Tuning a minibinder against subunit F of an archaeal V-type ATP synthase

We start with a helical minibinder of 76 residues, lying against subunit F of an archaeal V-type ATP synthase.

Here is the target: MDDVEMEVAIATTEEMAKGFLLAGFRRVWYPPGEDYTQSLREWFERQVKDEVGIIFIASRLYEKVKDMAERLERERRAYPVVVTIPEGEGEEDPIRRIIKRAIGIEIREGSI

And here is the starting design: PLLRKFRKKLRKIRRKYEKKRKKVSSKKGKFILKVSYLADLILAYLKFKIKAEKEGIDISEGEIDFFEYVKDLINQ

A model of the two together, with the target as the first chain:
Amino acid sequence: MDDVEMEVAIATTEEMAKGFLLAGFRRVWYPPGEDYTQSLREWFERQVKDEVGIIFIASRLYEKVKDMAERLERERRAYPVVVTIPEGEGEEDPIRRIIKRAIGIEIREGSI
Amino acid sequence: PLLRKFRKKLRKIRRKYEKKRKKVSSKKGKFILKVSYLADLILAYLKFKIKAEKEGIDISEGEIDFFEYVKDLINQ
Repeated sequence: MDDVEMEVAIATTEEMAKGFLLAGFRRVWYPPGEDYTQSLREWFERQVKDEVGIIFIASRLYEKVKDMAERLERERRAYPVVVTIPEGEGEEDPIRRIIKRAIGIEIREGSI
Repeated sequence: PLLRKFRKKLRKIRRKYEKKRKKVSSKKGKFILKVSYLADLILAYLKFKIKAEKEGIDISEGEIDFFEYVKDLINQ
């Protein structure tokens, strides 16, 4: 029927978030203050409920929602795909993480 | 056919990325563009998988194509 418009959501530092906003990303979150865990978890759940296709999330922030992301994997959902990204340049390349996740998802769905 | 449209979409995404890459000189800008490219690839692949499942079409060739694009991105 209608193609679902799948969106991209990003949670990162304020500095990187500004760059992603300039690049045209619409669903961008960064910590509003120092005690942000509940806000981040509510935001993450909202993206899942809104059926976004990808959630990019900074490695440090991922620690606060890891249980939620792991639950999604256990439920074998095709989306959202959760990808950890560095908080700035020079950190580990996120491509390796996405490949591992994609392979796992496709194996469980009987692809290949 | 679905596979042909998917392959065309992948080529279009790569061309868009390559054009934008030439205009970006900062390290931060290049990283953001790389994330944007990866996002486009993943979304196109997810749409392909969902449509293929609905139509009972095998995804093996499209999956190979997707991973080749991702591998090329890694090797940059």

The binder's second helix makes most of the contact. It runs from the target's Met16 and Phe20, across the strand residues Phe56, Ile54 and Val81, to the loops carrying Met6 and Tyr79. The third helix leans on the target helix bearing Ile95, Ile99 and Ile103. Every structure and effect here is a computer prediction, with no experiment to confirm it. Each mutant is compared with the parent, the best design so far, and mutations are always in the binder.

We begin in the second helix with Ile50→Glu, and the binder is predicted to bind far less tightly. Ile50 rests against the target's Tyr79, whereas the mutant finds no convincing placement at all. A charged carboxylate is probably a poor substitute for hydrocarbon beside that ring.

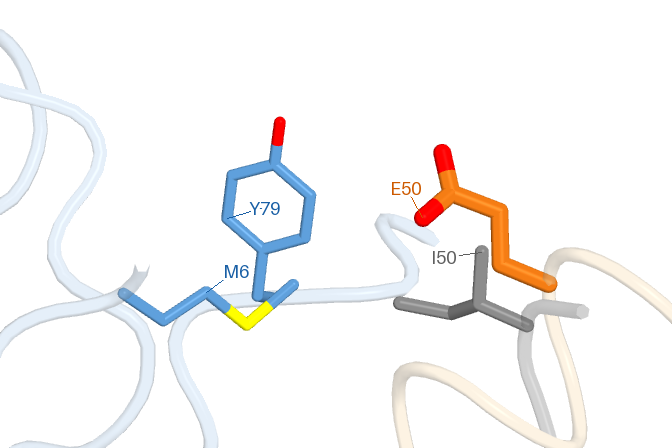
Ile50→Glu near Met6 and Tyr79, with the old side chain gray, the new one orange and the target's residues blue. In every panel, a dashed line is a polar contact in that particular model; only those that persist from model to model count as bonds in the text.

With Val35→Ile, in the middle of that helix, the modelled binder holds the target much more firmly. Both side chains touch the target's Phe20 and Phe56, and the binder's Leu38 now reaches Phe56 too. The extra carbon plausibly fills spare room between the aromatic rings. This mutant becomes the parent.

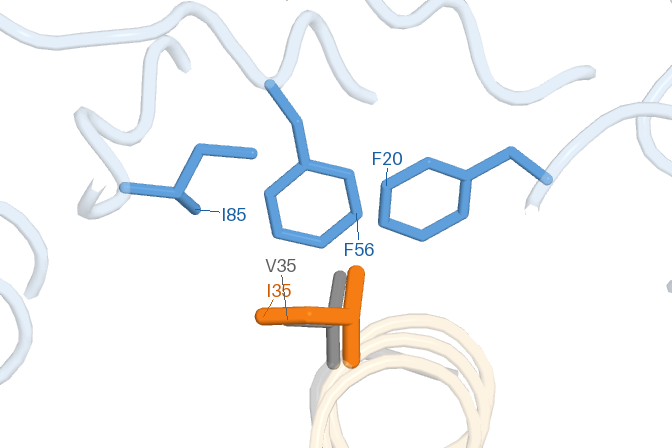
Val35→Ile with the target's Phe20, Phe56 and Ile85.

Predicted binding after Phe31→Met, a turn earlier, is much weaker. The phenylalanine lies against the target's Met16, Pro86 and Gly88, and methionine keeps only Pro86. The binder shifts, and its Ile32 loses Met16 as well. A flat, rigid ring may brace this end better than a flexible chain.

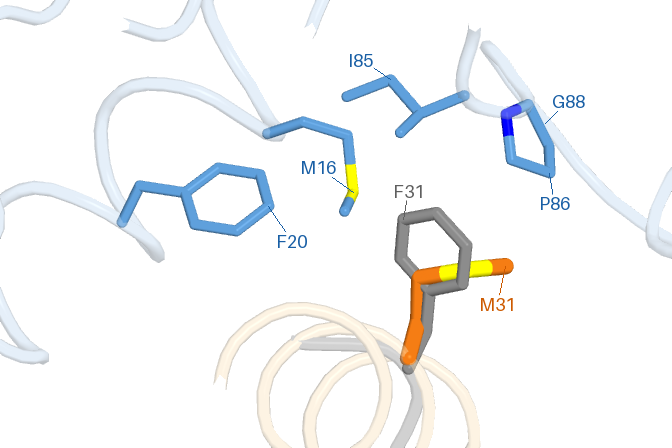
Phe31→Met with the target's Met16, Pro86 and Gly88.

With Lys49→Leu, near the far end of the second helix, the binder is expected to bind far less tightly. Lys49 only grazes the target's Ile103 in the parent, yet the mutant has no reliable docking position. So faint a contact does not explain the loss.

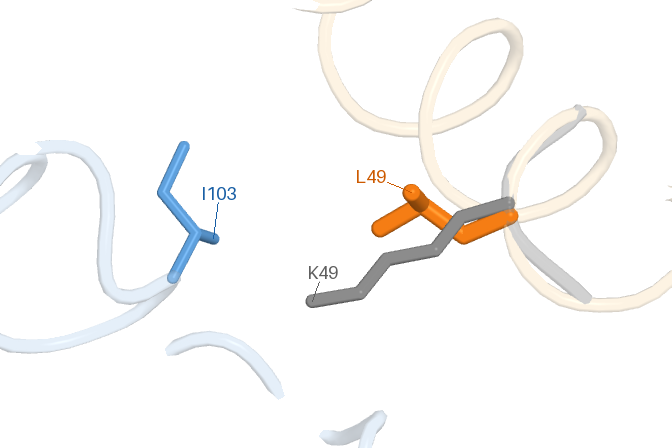
Lys49→Leu laid onto the parent's pose, beside the target's Ile103.

With Lys34→Asn, the modelled binder holds the target about as firmly as before. The lysine forms a salt bridge with the target's Glu92, while asparagine makes no lasting contact. That ion pair seems dispensable, perhaps because water competes for both charges. The parent keeps its lysine.

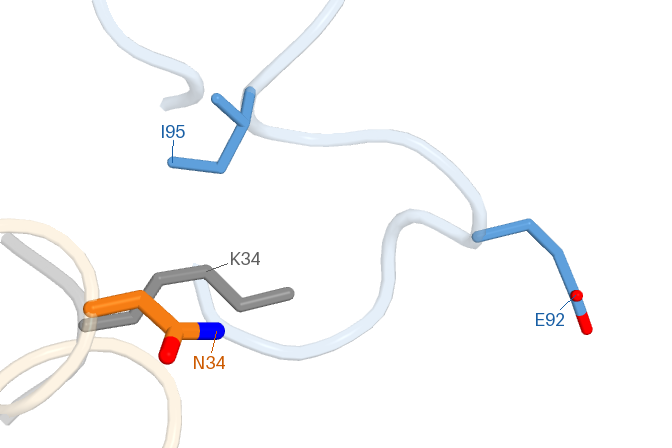
Lys34→Asn with the target's Glu92 and Ile95.

Computed binding after Leu43→Pro is much weaker. Leu43 nestles among the target's Met6, Val8, Gly53 and Ile54, and with proline no dependable complex emerges. Proline lacks both leucine's reach and the backbone amide hydrogen that a helix needs, so it likely disturbs packing and helix together.

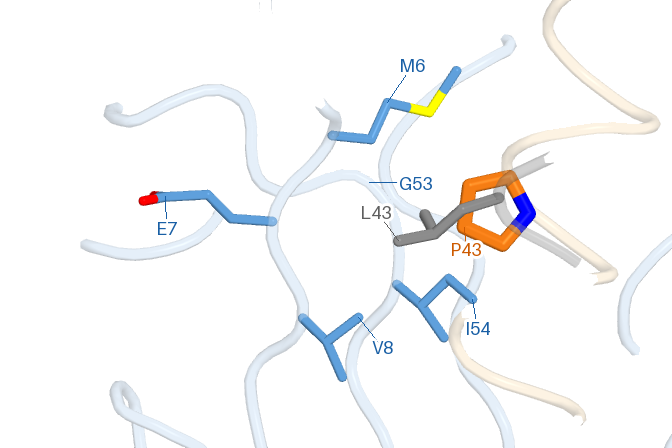
Leu43→Pro with the target's Met6, Val8, Gly53 and Ile54.

With Phe66→Thr, in the third helix, the binder is predicted to bind about as tightly. The ring's contact with the target's Ile103 disappears. Meanwhile the binder's Leu38 trades Phe56 and Ile99 for Ile98, and its Leu73 picks up Ile95. The interface apparently adjusts to do without this ring, and the parent stands.

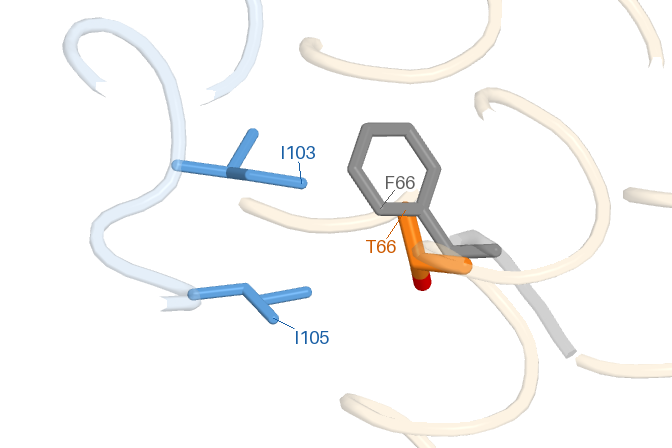
Phe66→Thr with the target's Ile103 and Ile105.

With Leu43→Lys, the modelled binder holds the target much less firmly. Lysine still touches the target's Met6 and forms a hydrogen bond to its backbone, but gives up Val8, Gly53 and Ile54. The binder's Ile50 also leaves Tyr79. The new bond seems poor payment for that nonpolar packing.

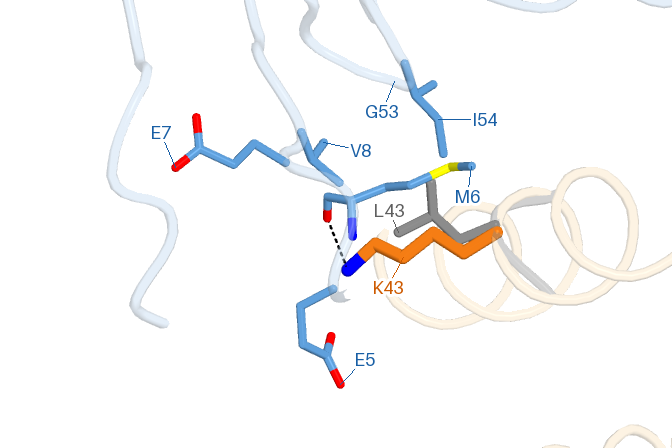
Leu43→Lys with the target's Met6, Val8, Gly53 and Ile54.

Predicted binding after Tyr45→Ser, in the second helix, is weaker. Tyrosine leans on the target's Ile105, whereas serine merely brushes Ile103. Serine is presumably too short to cover these isoleucines, and it is less at home in a helix.

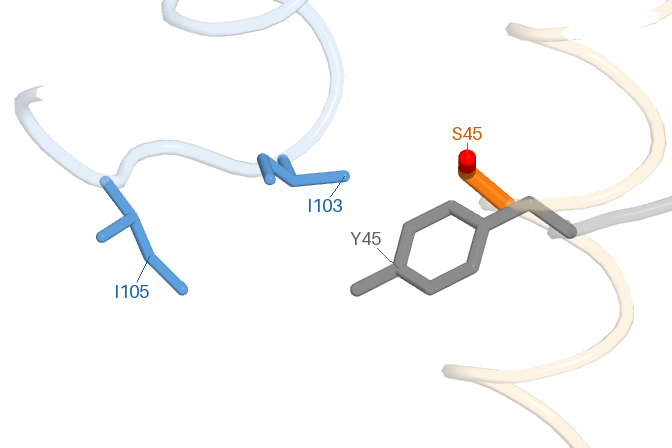
Tyr45→Ser with the target's Ile103 and Ile105.

With Ala39→Phe, the binder is expected to bind far less tightly. Ala39, central in the second helix, points its methyl group at the target's Val8 and Phe56. The mutant cannot be placed with any confidence, which suggests there is no room for a ring where the helix lies so close to the strands.

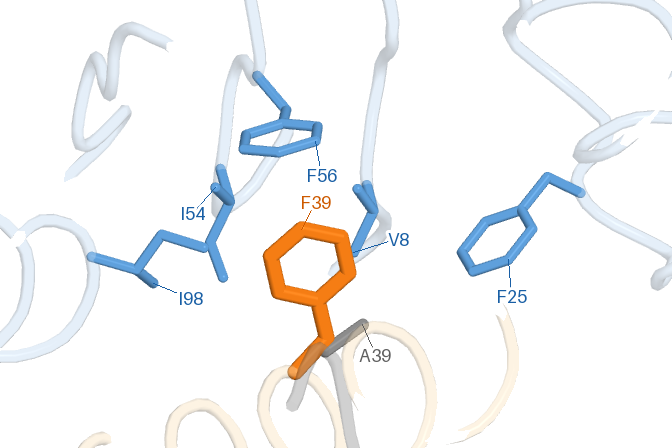
Ala39→Phe with the target's Val8, Phe25, Ile54 and Phe56.

With Leu43→Ile, the modelled binder holds the target much less firmly. Isoleucine keeps the target's Met6 and Ile54 but misses Val8 and Gly53. The binder's Leu38 loses Phe56, although its Ile74 gains Ile95. These side chains are isomers, so shape seems to matter here: branching next to the backbone fits this hollow poorly.

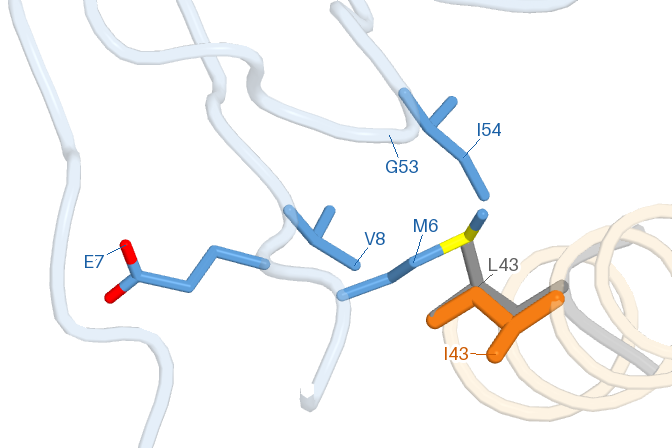
Leu43→Ile with the target's Met6, Val8, Gly53 and Ile54.

Computed binding after Leu46→Ile, one turn further on, is stronger. Isoleucine retains leucine's contacts with the target's Met6, Gly53 and Val81 and adds Tyr79, while the binder's Phe67 gains Lys100. Here the relocated branch seems to bring the side chain against the tyrosine, so the same swap can fare differently in adjacent turns. The new parent carries Ile35 and Ile46.

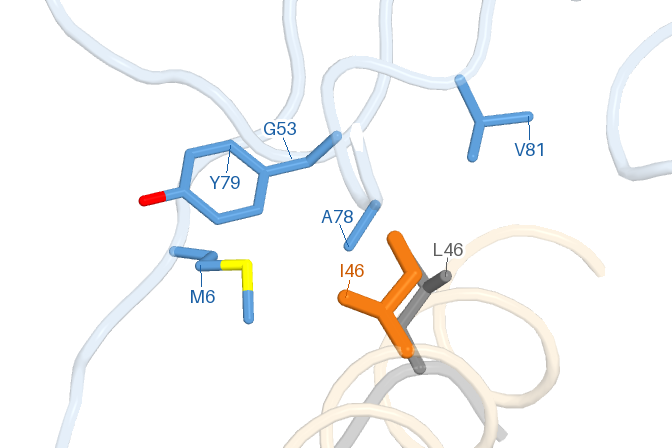
Leu46→Ile with the target's Met6, Gly53, Tyr79 and Val81.

With Phe31→Ile, the binder is predicted to bind less tightly. Where the ring spans the target's Met16 and Pro86, isoleucine only skims Met16. The binder's Lys28 gains packing against Glu15, but its Glu63 and Phe67 part from Ile105 and Lys100. Being hydrophobic is apparently not enough at position 31.

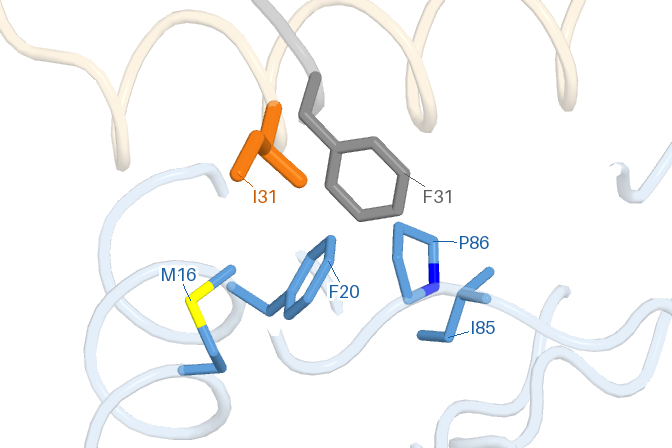
Phe31→Ile with the target's Met16, Phe20 and Pro86.

With Leu38→Arg, the modelled binder holds the target much less firmly. Leucine sits against the target's Phe56 and Ile99. Arginine keeps Phe56, swaps Ile99 for Ile95 and forms a salt bridge with Asp93. The binder's Phe31 and Ile50 gain contacts too, while its Phe67 loses Lys100. A long, charged group in this oily cleft probably costs more than the additions return.

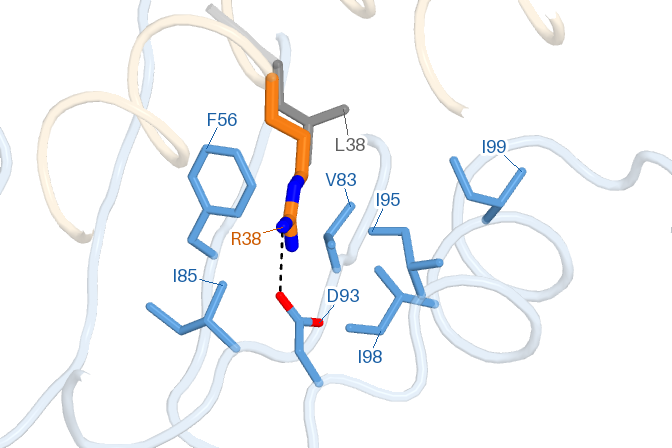
Leu38→Arg with the target's Phe56, Asp93, Ile95 and Ile99.

Predicted binding after Ile32→Ala is much weaker. Ile32 covers Met16, Gly19 and Phe20 on a target helix, while alanine scarcely reaches Ala23 and Phe25. The binder slides and makes new contacts around Ile95 to Ile99, but its Lys28 loses Met16 and a hydrogen bond to the Glu15 backbone, and its Phe31 leaves Pro86. Isoleucine's bulk likely anchors this end.

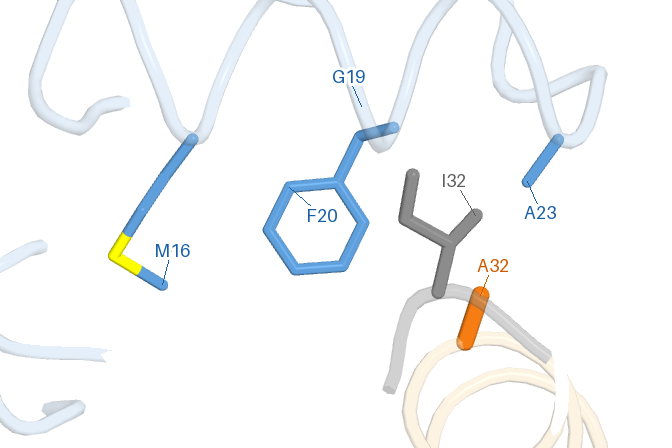
Ile32→Ala with the target's Met16, Gly19, Phe20 and Ala23.

With Phe31→Met, now on the parent carrying Ile46, the binder is expected to bind less tightly. This time methionine keeps the target's Met16 and Pro86 and adds Pro94. The binder's Ile74 gains Ile99, but its Leu38, Glu63 and Phe67 lose Phe56, Ile105 and Lys100, respectively. The drop is milder than before, and again suggests that the ring helps seat the whole binder.

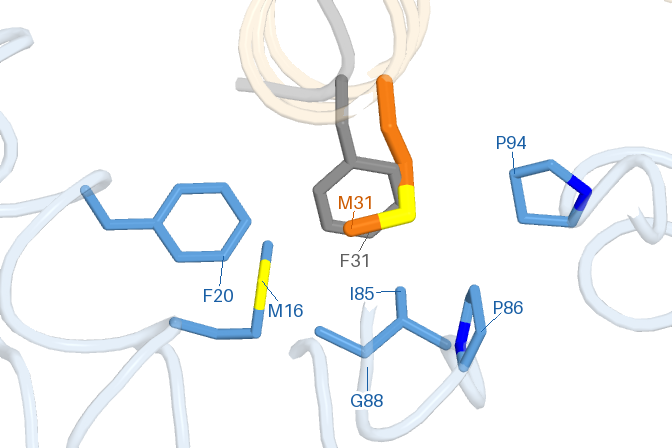
Phe31→Met with the target's Met16, Pro86 and Pro94.

With Lys49→Arg, the modelled binder holds the target much less firmly. Lysine grazes the target's Ile103, and arginine just as lightly brushes Ala102, Ile103 and Gly104. The binder moves, and its Phe67 loses Lys100. Keeping the positive charge is not sufficient, and the contacts leave the preference for lysine unexplained.

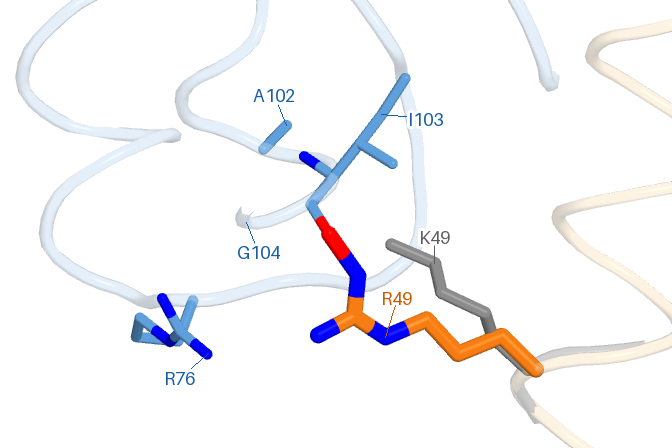
Lys49→Arg with the target's Ala102, Ile103 and Gly104.

Computed binding after Leu43→Tyr is much weaker. In this parent, leucine touches the target's Gly53 and Ile54, whereas tyrosine meets only Met6. The binder is displaced, its Ile46 and Ile50 both leave Tyr79, and its Ile32 leaves Met16. Like the other substitutions here, this points to a hollow that closely matches leucine's shape.

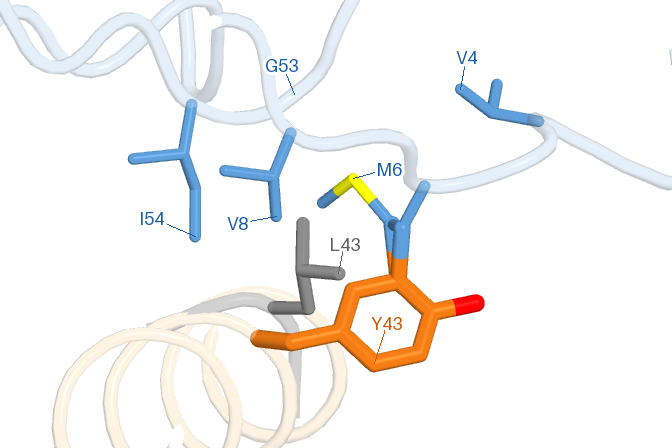
Leu43→Tyr with the target's Met6, Gly53 and Ile54.

With Leu38→Phe, the binder is predicted to bind less tightly. The ring keeps the target's Phe56 and Ile99 and adds Ala102, while the binder's Ile74 gains Ile99 and its Phe67 loses Lys100. Staying nonpolar seems less costly than adding a charge, but the cleft may still be sized for leucine.

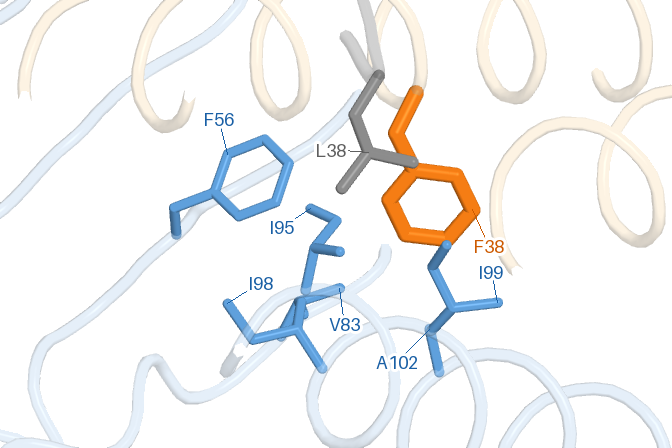
Leu38→Phe with the target's Phe56, Ile99 and Ala102.

The best design overall therefore carries Val35→Ile and Leu46→Ile. Its interface is modelled with confidence, and it is predicted to bind far more tightly than the starting design.

Here is its sequence: PLLRKFRKKLRKIRRKYEKKRKKVSSKKGKFILKISYLADLILAYIKFKIKAEKEGIDISEGEIDFFEYVKDLINQ

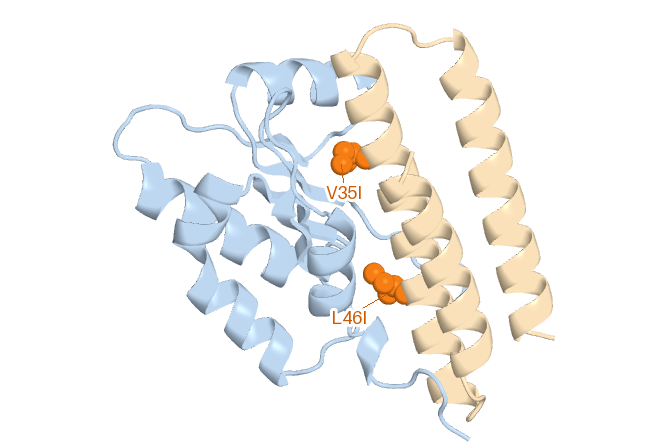
The final complex, with the target pale blue, the binder pale orange and the side chains that differ from the start as orange spheres.

So what does this target want? The predictions favor a closely fitted nonpolar stripe along the binder's second helix. At one end, they favor an aromatic Phe31 over the target's Met16 and Pro86, with a substantial Ile32 against Met16, Gly19 and Phe20. In the middle, they favor Ile35 against Phe20 and Phe56, Leu38 against Phe56 and Ile99, and a small Ala39 facing Phe56. Further along come Leu43 at Gly53 and Ile54, a large Tyr45 by Ile103 and Ile105, and Ile46 and Ile50 against Tyr79. The binder's Lys49 is best kept, though the reason is unclear, while its Lys34 and Phe66 appear replaceable.

The predictions argue against charges or proline within that stripe, against rings at binder positions 38, 39 and 43, and against shrinking 32 or 45. Neither a new salt bridge nor a new hydrogen bond makes up for disturbed packing here. What they reward is a small adjustment of hydrophobic shape, matched to each position.